# Reshaping a helical minibinder against CFA/I fimbrial subunit B

A lone methionine lies on a strand at this binding site, in otherwise largely polar country, with loops rich in serine and glycine across the way. The target is CFA/I fimbrial subunit B from Escherichia coli, and the binder is an 82-residue helical miniprotein. All structures and outcomes here are computed, and none is measured at the bench.

Target sequence: VEKNITVTASVDPVIDLLQADGNALPSAVKLAYSPASKTFESYRVMTQVHTNDATKKVIVKLADTPQLTDVLNSTVQMPISVSWGGQVLSTTAKEFEAAALGYSASGVNGVSSSQELVISAAPKTAGTAPTAGNYSGVVSLVMTLGS

Starting binder: SERMIRLLFLYLLEAFRREAKRVRTEREGRRLMNRYAMQFSRAVNAVLSGGGELSEEQRVIRGRAMREFEDRMAEIIREVLQ

The predicted pose of the binder on its target:
């Protein structure tokens, strides 16, 4: 008699975005305000995608449209701009082909080339100085593997 | 143009090599590599789109250039730390 035993195993797809030094992204950032220029300095950090499937697209979006809001007056808001990998992000998904991510040549597991994450804020009307206040907002970046 | 990216590559890699001679730890090496990666990334974006959004083709060109530049920097740091 012949016995057949099917053996299976699963490895879940993994994607993460880390700073280029391997550390997690910070949970909070402060945009430094310059009274002389009446502008915020951008937060900039080099990042890398870490994945166990470097052949897939990476799909990136913001979960919500981010804004800085005055903690004492919710009607005072400024848009937050987020860019990553040379693209301005929005709630509309952007696709990054694997070739654009510059993964190492080592096959399915990969660390992308460095991709700059930029977080900035300014009043909606160009050239306008921000209203004095303390501001807070959330950037919710969503990154997934595509097909 | 890709010719301009090649010139930026050679210029920044040579500057990196000169500073890398002073690197004594892996932490210092990573910090230096991150600084030069940021400079190269911004320079490449400026050449490709004037600092604006990149097309899909431009993102592939950038990705390839960034991978090569970072691989060369990593090689230099490994040699220095031996």
């Amino acid at each position: 008699v012949e016995k057949n035993i099917t053996v299976t195993a699963s490895v879940d797809p993994v994607i993460d975005l880390l700073q280029a030094d391997g550390n997690a992204l910070p949970s909070a950032v402060k945009l430094a305000y310059s009274p002389a220029s009446k502008t915020f300095e951008s937060y900039r950090v080099m990042t890398q995608v870490h994945t166990n499937d470097a052949t897939k697209k990476v799909i990136v979006k913001l979960a919500d449209t981010p804004q800085l809001t005055d903690v004492l007056n919710s009607t005072v808001q400024m848009p937050i701009s987020v860019s990553w990998g040379g693209q301005v992000l929005s709630t509309t998904a952007k696709e990054f082909e694997a070739a654009a991510l510059g993964y190492s040549a080592s096959g399915v597991n990969g660390v992308s080339s460095s991709q700059e994450l930029v977080i900035s804020a300014a009043p909606k009307t160009a050239g306008t100085a921000p209203t004095a206040g303390n501001y807070s907002g959330v950037v919710s970046l969503v990154m997934t593997l595509g097909s | 143009s890709e010719r301009m990216i090649r010139l930026l590559f050679l210029y920044l890699l040579e500057a990196f090599r000169r500073e890398a001679k002073r690197v004594r730890t892996e932490r210092e090496g990573r910090r230096l590599m991150n600084r030069y990666a940021m400079q190269f990334s911004r320079a490449v974006n400026a050449v490709l789109s004037g600092g604006g959004e990149l097309s899909e083709e431009q993102r592939v060109i950038r990705g390839r250039a960034m991978r090569e530049f970072e691989d060369r920097m990593a090689e230099i740091i490994r040699e220095v730390l031996q």

The binder presents helix 2, helix 3 and the loop between them. Each candidate is built on the best design so far, the incumbent, and judged against it.

## Candidate 1: N34A and R59Q

Binder N34, on helix 2, grazes target A20, D21 and M46. Binder R59, on helix 3, rests against target Q87 and F96 and hydrogen-bonds to the E95 backbone. Compared with the incumbent, N34A with R59Q produces equivalent predicted binding, and neither is kept.

A34 still brushes target A20 and M46, while Q59 retains only Q87. The arginine's other contacts seem dispensable, although new ones elsewhere, such as binder E70 to target Q48, may compensate.

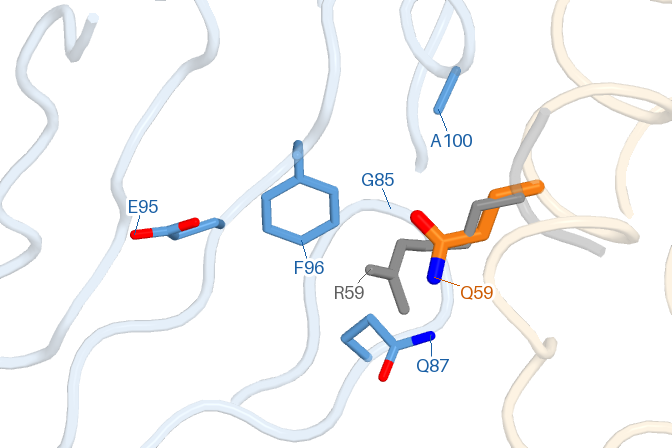
R59Q, with the old side chain in gray, the new one in orange, and target residues including Q87, E95 and F96 in blue. Dashes in these pictures mark polar contacts in a single prediction; the description keeps to bonds found in a majority of the models.

## Candidate 2: R59S

Here R59S is examined alone, shortening the side chain that reaches target Q87, E95 and F96. Predicted binding is diminished, and R59 stays.

The serine hydrogen-bonds to target Q87 but reaches neither F96 nor E95. Since glutamine is tolerated in the previous pair, the likely trouble is too little side chain to lie along Q87.

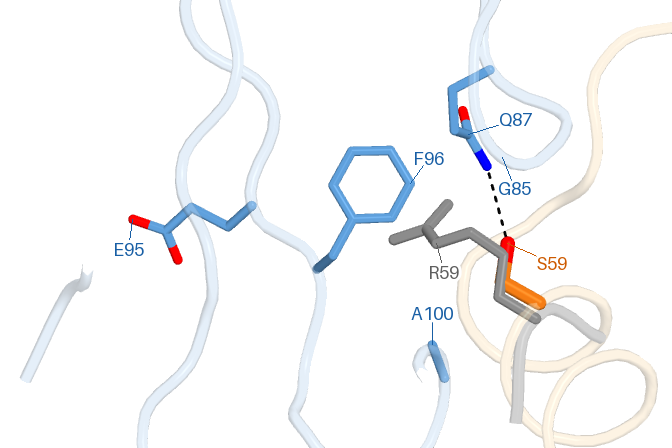
R59S beside target Q87, E95 and F96.

## Candidate 3: R67Q

Binder R67, on helix 3, hydrogen-bonds to the backbone of target G102, V111 and S112 and lies against G102, S104 and S113. Once R67Q is made, the modelled interaction is slightly strengthened, and this becomes the incumbent.

Q67 keeps only the packing against G102. Meanwhile binder R62 gains a hydrogen bond to the target S114 backbone, and binder D71 bonds to target S104. These may offset the losses, but the contacts do not clearly explain the gain.

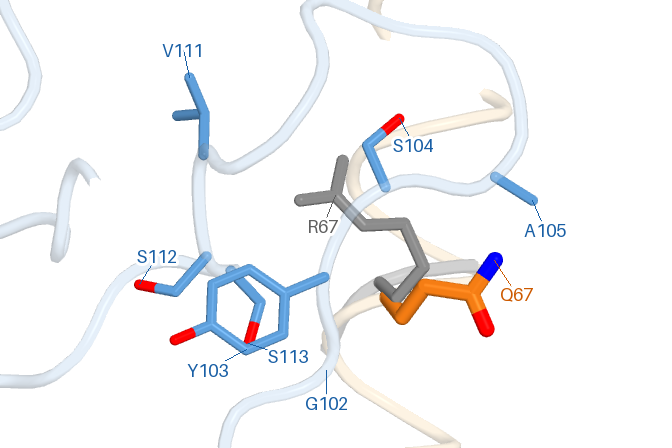
R67Q among target G102, S104, V111, S112 and S113.

## Candidate 4: R59M and Q67R

Binder R59 now leans on target Q87 and F96, and binder Q67 on target G102. For R59M with Q67R, the prediction is no appreciable effect, so the incumbent stands.

M59 covers the same residues as the arginine, suggesting that a long uncharged chain can serve here. R67 recovers its backbone hydrogen bonds, while those just gained by binder R62 and D71 disappear. The separate effects of the changes remain unresolved.

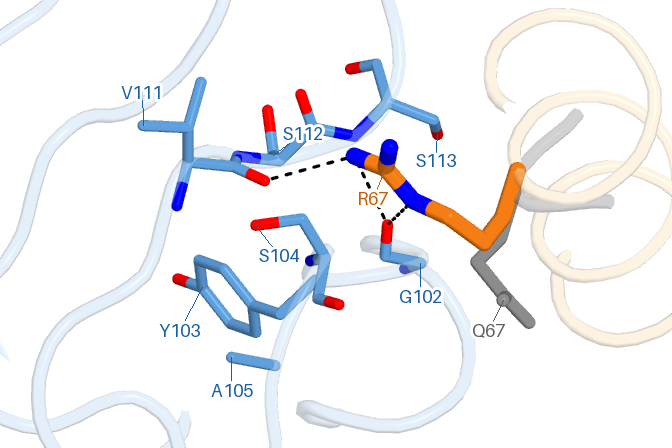
Q67R with target G102, Y103, S104 and V111 to S113.

## Candidate 5: R59V and R62Q

Binder R59 contacts target Q87 and F96, and R62, a turn further along helix 3, hydrogen-bonds to target Q115 and the S114 backbone. R59V with R62Q produces looser predicted binding than the incumbent, and both are dropped.

V59 still meets Q87 and F96, but Q62 only skims target G85, G86 and Q115, and binder V60 loses target A99. The shorter branched residue at 59, the glutamine at 62, or both could be responsible.

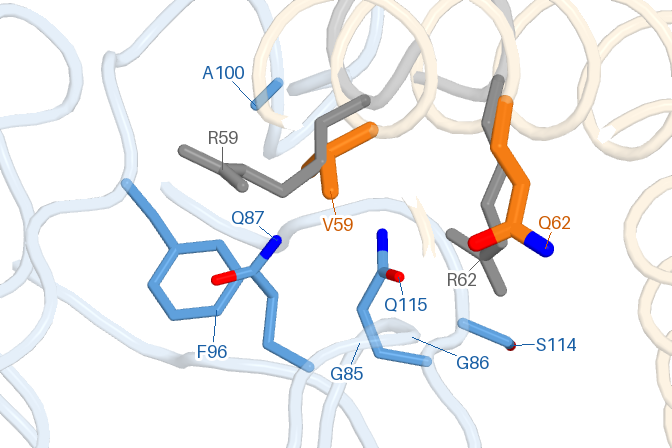
R59V and R62Q near target Q87, F96, S114 and Q115.

## Candidate 6: V60W

This candidate examines V60W, at a helix 3 position that sits against target A99. Predicted binding is greatly diminished, and valine stays.

The binder can no longer be placed with confidence, so there are no new contacts to read. Probably the helix runs too close to the target here to admit an indole ring.

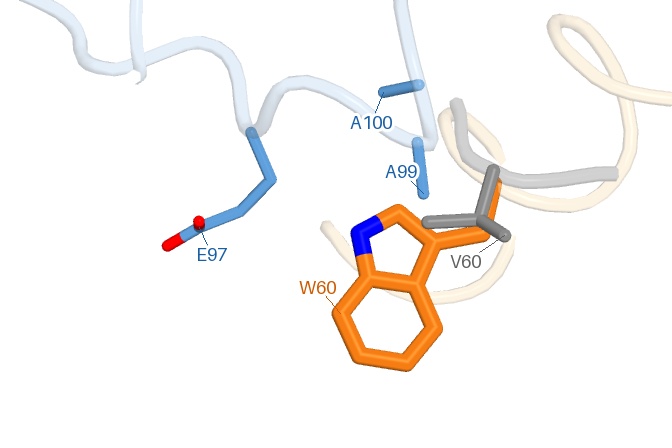
V60W with target E97, A99 and A100.

## Candidate 7: L54T

Binder L54, in the connecting loop, lies against target G86 and uses its backbone to hydrogen-bond with G86 and Q87. Once L54T is made, the modelled interaction is severely undermined, and the change is discarded.

No reliable arrangement of the complex emerges. Threonine has the same backbone groups, but its β-branched side chain may favor a loop shape that misaligns them, and it offers less nonpolar surface.

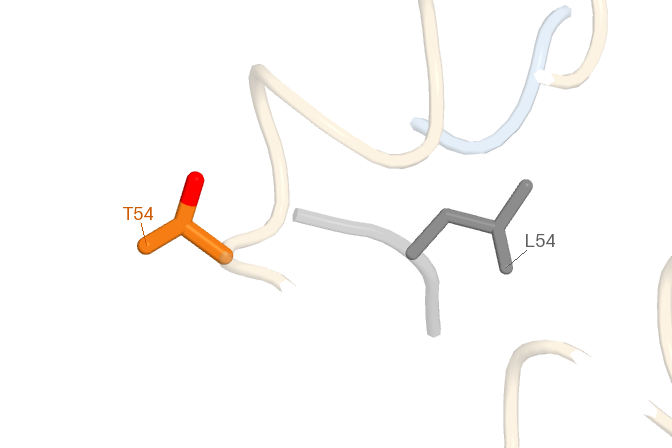
L54T, with the old binder laid onto the new pose and no target residue close enough to draw.

## Candidate 8: L8A

Binder L8, on helix 1, has no steady contact with the target. L8A is computed to have essentially no effect on binding, and the incumbent is retained.

Alanine makes no steady contact either, as one would expect away from the interface.

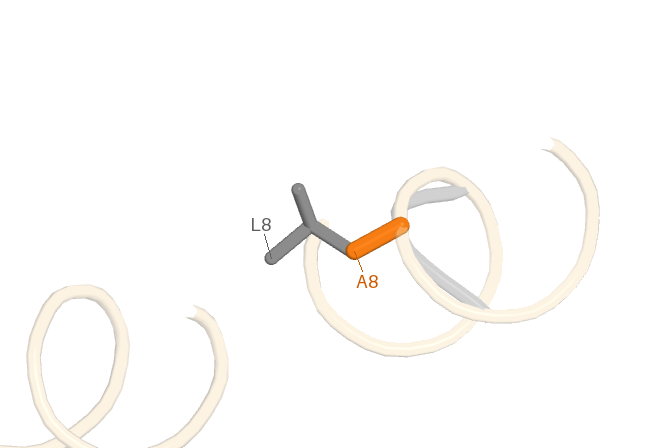
L8A, with no target residue near enough to show.

## Candidate 9: M38Q

Binder M38, on helix 2, rests on the site's methionine, target M46. Compared with the incumbent, M38Q produces slightly tighter predicted binding, and it is carried forward alongside R67Q.

Q38 keeps the M46 contact and adds a hydrogen bond to target E116. Glutamine plausibly suits this boundary between nonpolar and charged surface, offering methylenes to the methionine and an amide to the carboxylate.

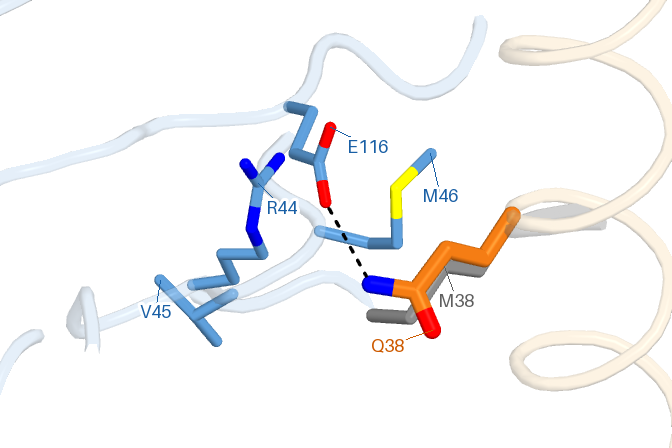
M38Q beside target R44, V45, M46 and E116.

## Candidate 10: E68A

Here the change is E68A, at a helix 3 position without a persistent target partner. Predicted binding is about the same, and E68 remains.

A68 likewise finds no partner, so the charge here appears unimportant to the interface. The backbone hydrogen bond between binder L54 and target G86 drops out at no evident cost.

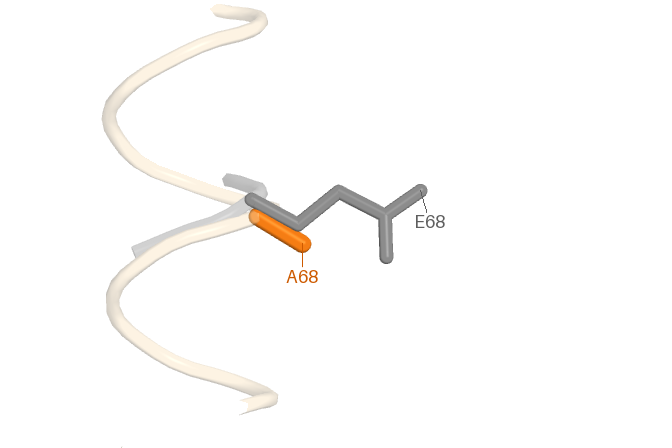
E68A, with no target residue within drawing distance.

## Candidate 11: S41F and G63E

Binder S41, on helix 2, lightly touches target M46, while G63, on helix 3, skims target A99, A100, G102 and S113. With S41F and G63E made, the computed interaction is badly undermined, and neither is adopted.

The complex is too uncertain to assign contacts. Both changes put bulk where a small residue already approaches the target, so crowding is a reasonable guess, though either could be the cause.

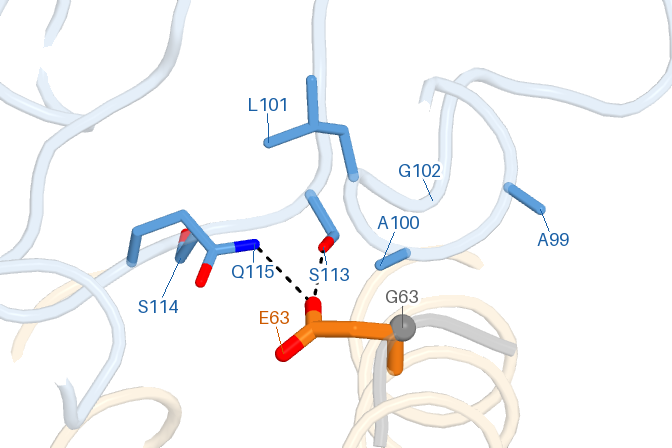
G63E amid target A99, A100, G102 and S113 to Q115.

## Candidate 12: E53I and M66N

Binder E53, in the loop, lies along target Q87 and V88 and hydrogen-bonds to the V88 backbone. Binder M66, on helix 3, just reaches target S113 and S114. E53I with M66N is predicted to be strongly unfavorable, and the incumbent holds.

No trustworthy placement is found. Isoleucine cannot make a side-chain hydrogen bond, and asparagine is shorter than methionine and a poorer helix former. Either might matter, and the pair cannot tell us which.

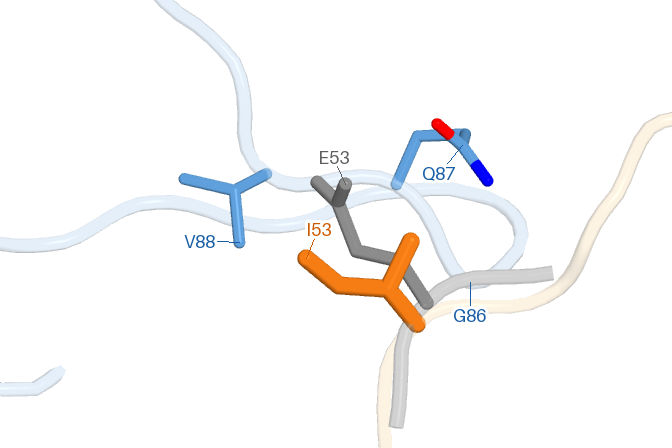
E53I next to target G86, Q87 and V88.

## Candidate 13: R62H and Q67R

Binder R62 hydrogen-bonds to target Q115 and the S114 backbone, and binder Q67 touches target G102. R62H with Q67R produces tighter predicted binding than the incumbent, and both are carried forward.

H62 only grazes Q115. R67 again bonds to the backbone of target G102, V111 and S112, a natural role for a guanidinium group among loop carbonyls. Yet arginine at 67 shows no advantage in the earlier designs carrying R62. Perhaps it does better with less positive charge nearby, but neither change can take the credit alone.

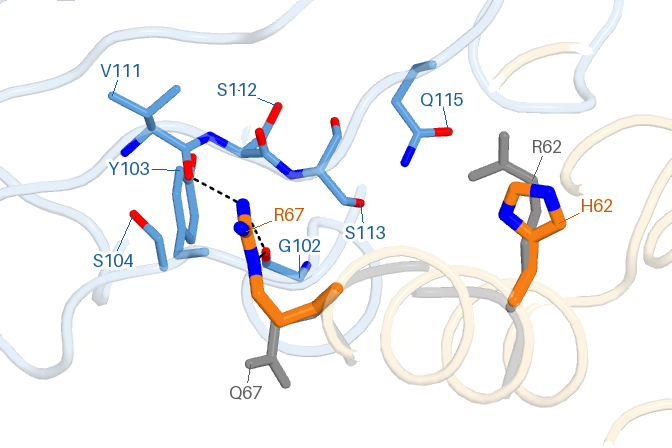
Q67R and R62H with target G102, S104, V111, S112 and Q115.

## Candidate 14: E70D

Here E70D is examined, shortening a helix 3 residue that nestles against target S114 and hydrogen-bonds to its side chain and backbone. Predicted binding is diminished, so E70 stays.

D70 preserves the hydrogen bonds but loses the packing. Binder N34 also loses target M46, and binder R67 loses target S104, although other contacts form elsewhere. Glutamate's extra methylene may let it reach S114 without shifting the binder.

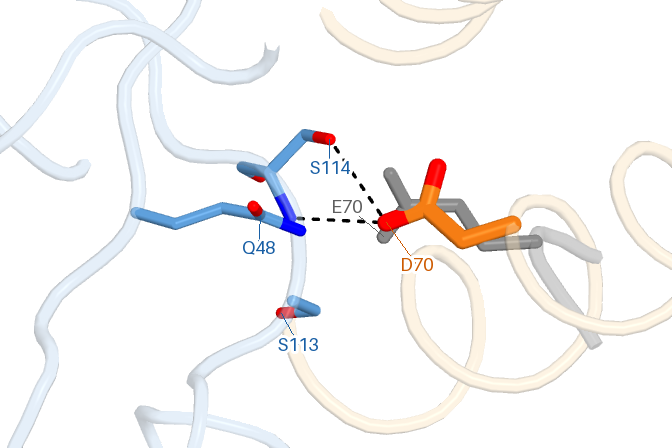
E70D near target Q48, S113 and S114.

## The resulting design and what the target wants

The overall best is candidate 13: SERMIRLLFLYLLEAFRREAKRVRTEREGRRLMNRYAQQFSRAVNAVLSGGGELSEEQRVIHGRAMREFEDRMAEIIREVLQ

It differs from the start only by M38Q and R62H, since position 67 has returned to arginine. Its predicted binding is far better than the starting design's, and its interface is modelled with confidence.

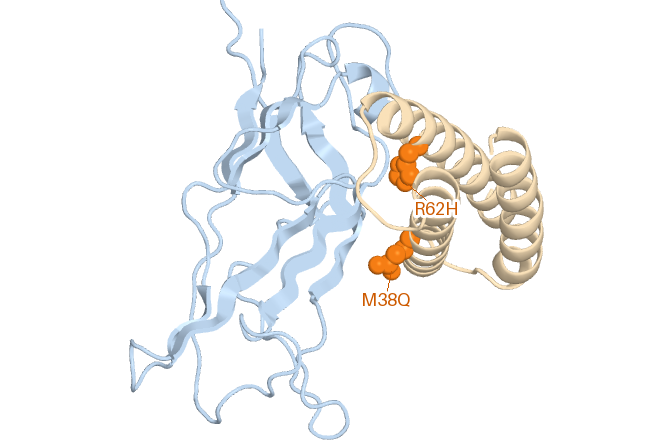
The whole final complex, with the target pale blue, the binder pale orange, and the M38Q and R62H side chains as orange spheres.

On binder helix 2, the predictions slightly favor glutamine at 38, spanning target M46 and E116, beside the salt bridge from binder R42 to E116. In the loop, they favor keeping L54, which with E53 holds target G86 to V88.

On helix 3, they favor a long side chain at 59 against target Q87, a compact valine at 60 against A99 and A100, and glutamate's full reach at 70 toward S114. Arginine at 67 engages the target's loop backbone and is favored in company with histidine at 62.

The changes to avoid, by these predictions, are threonine at 54, serine at 59, tryptophan at 60 and aspartate at 70. The same goes for R59V with R62Q, S41F with G63E, and E53I with M66N, though these are judged only as pairs.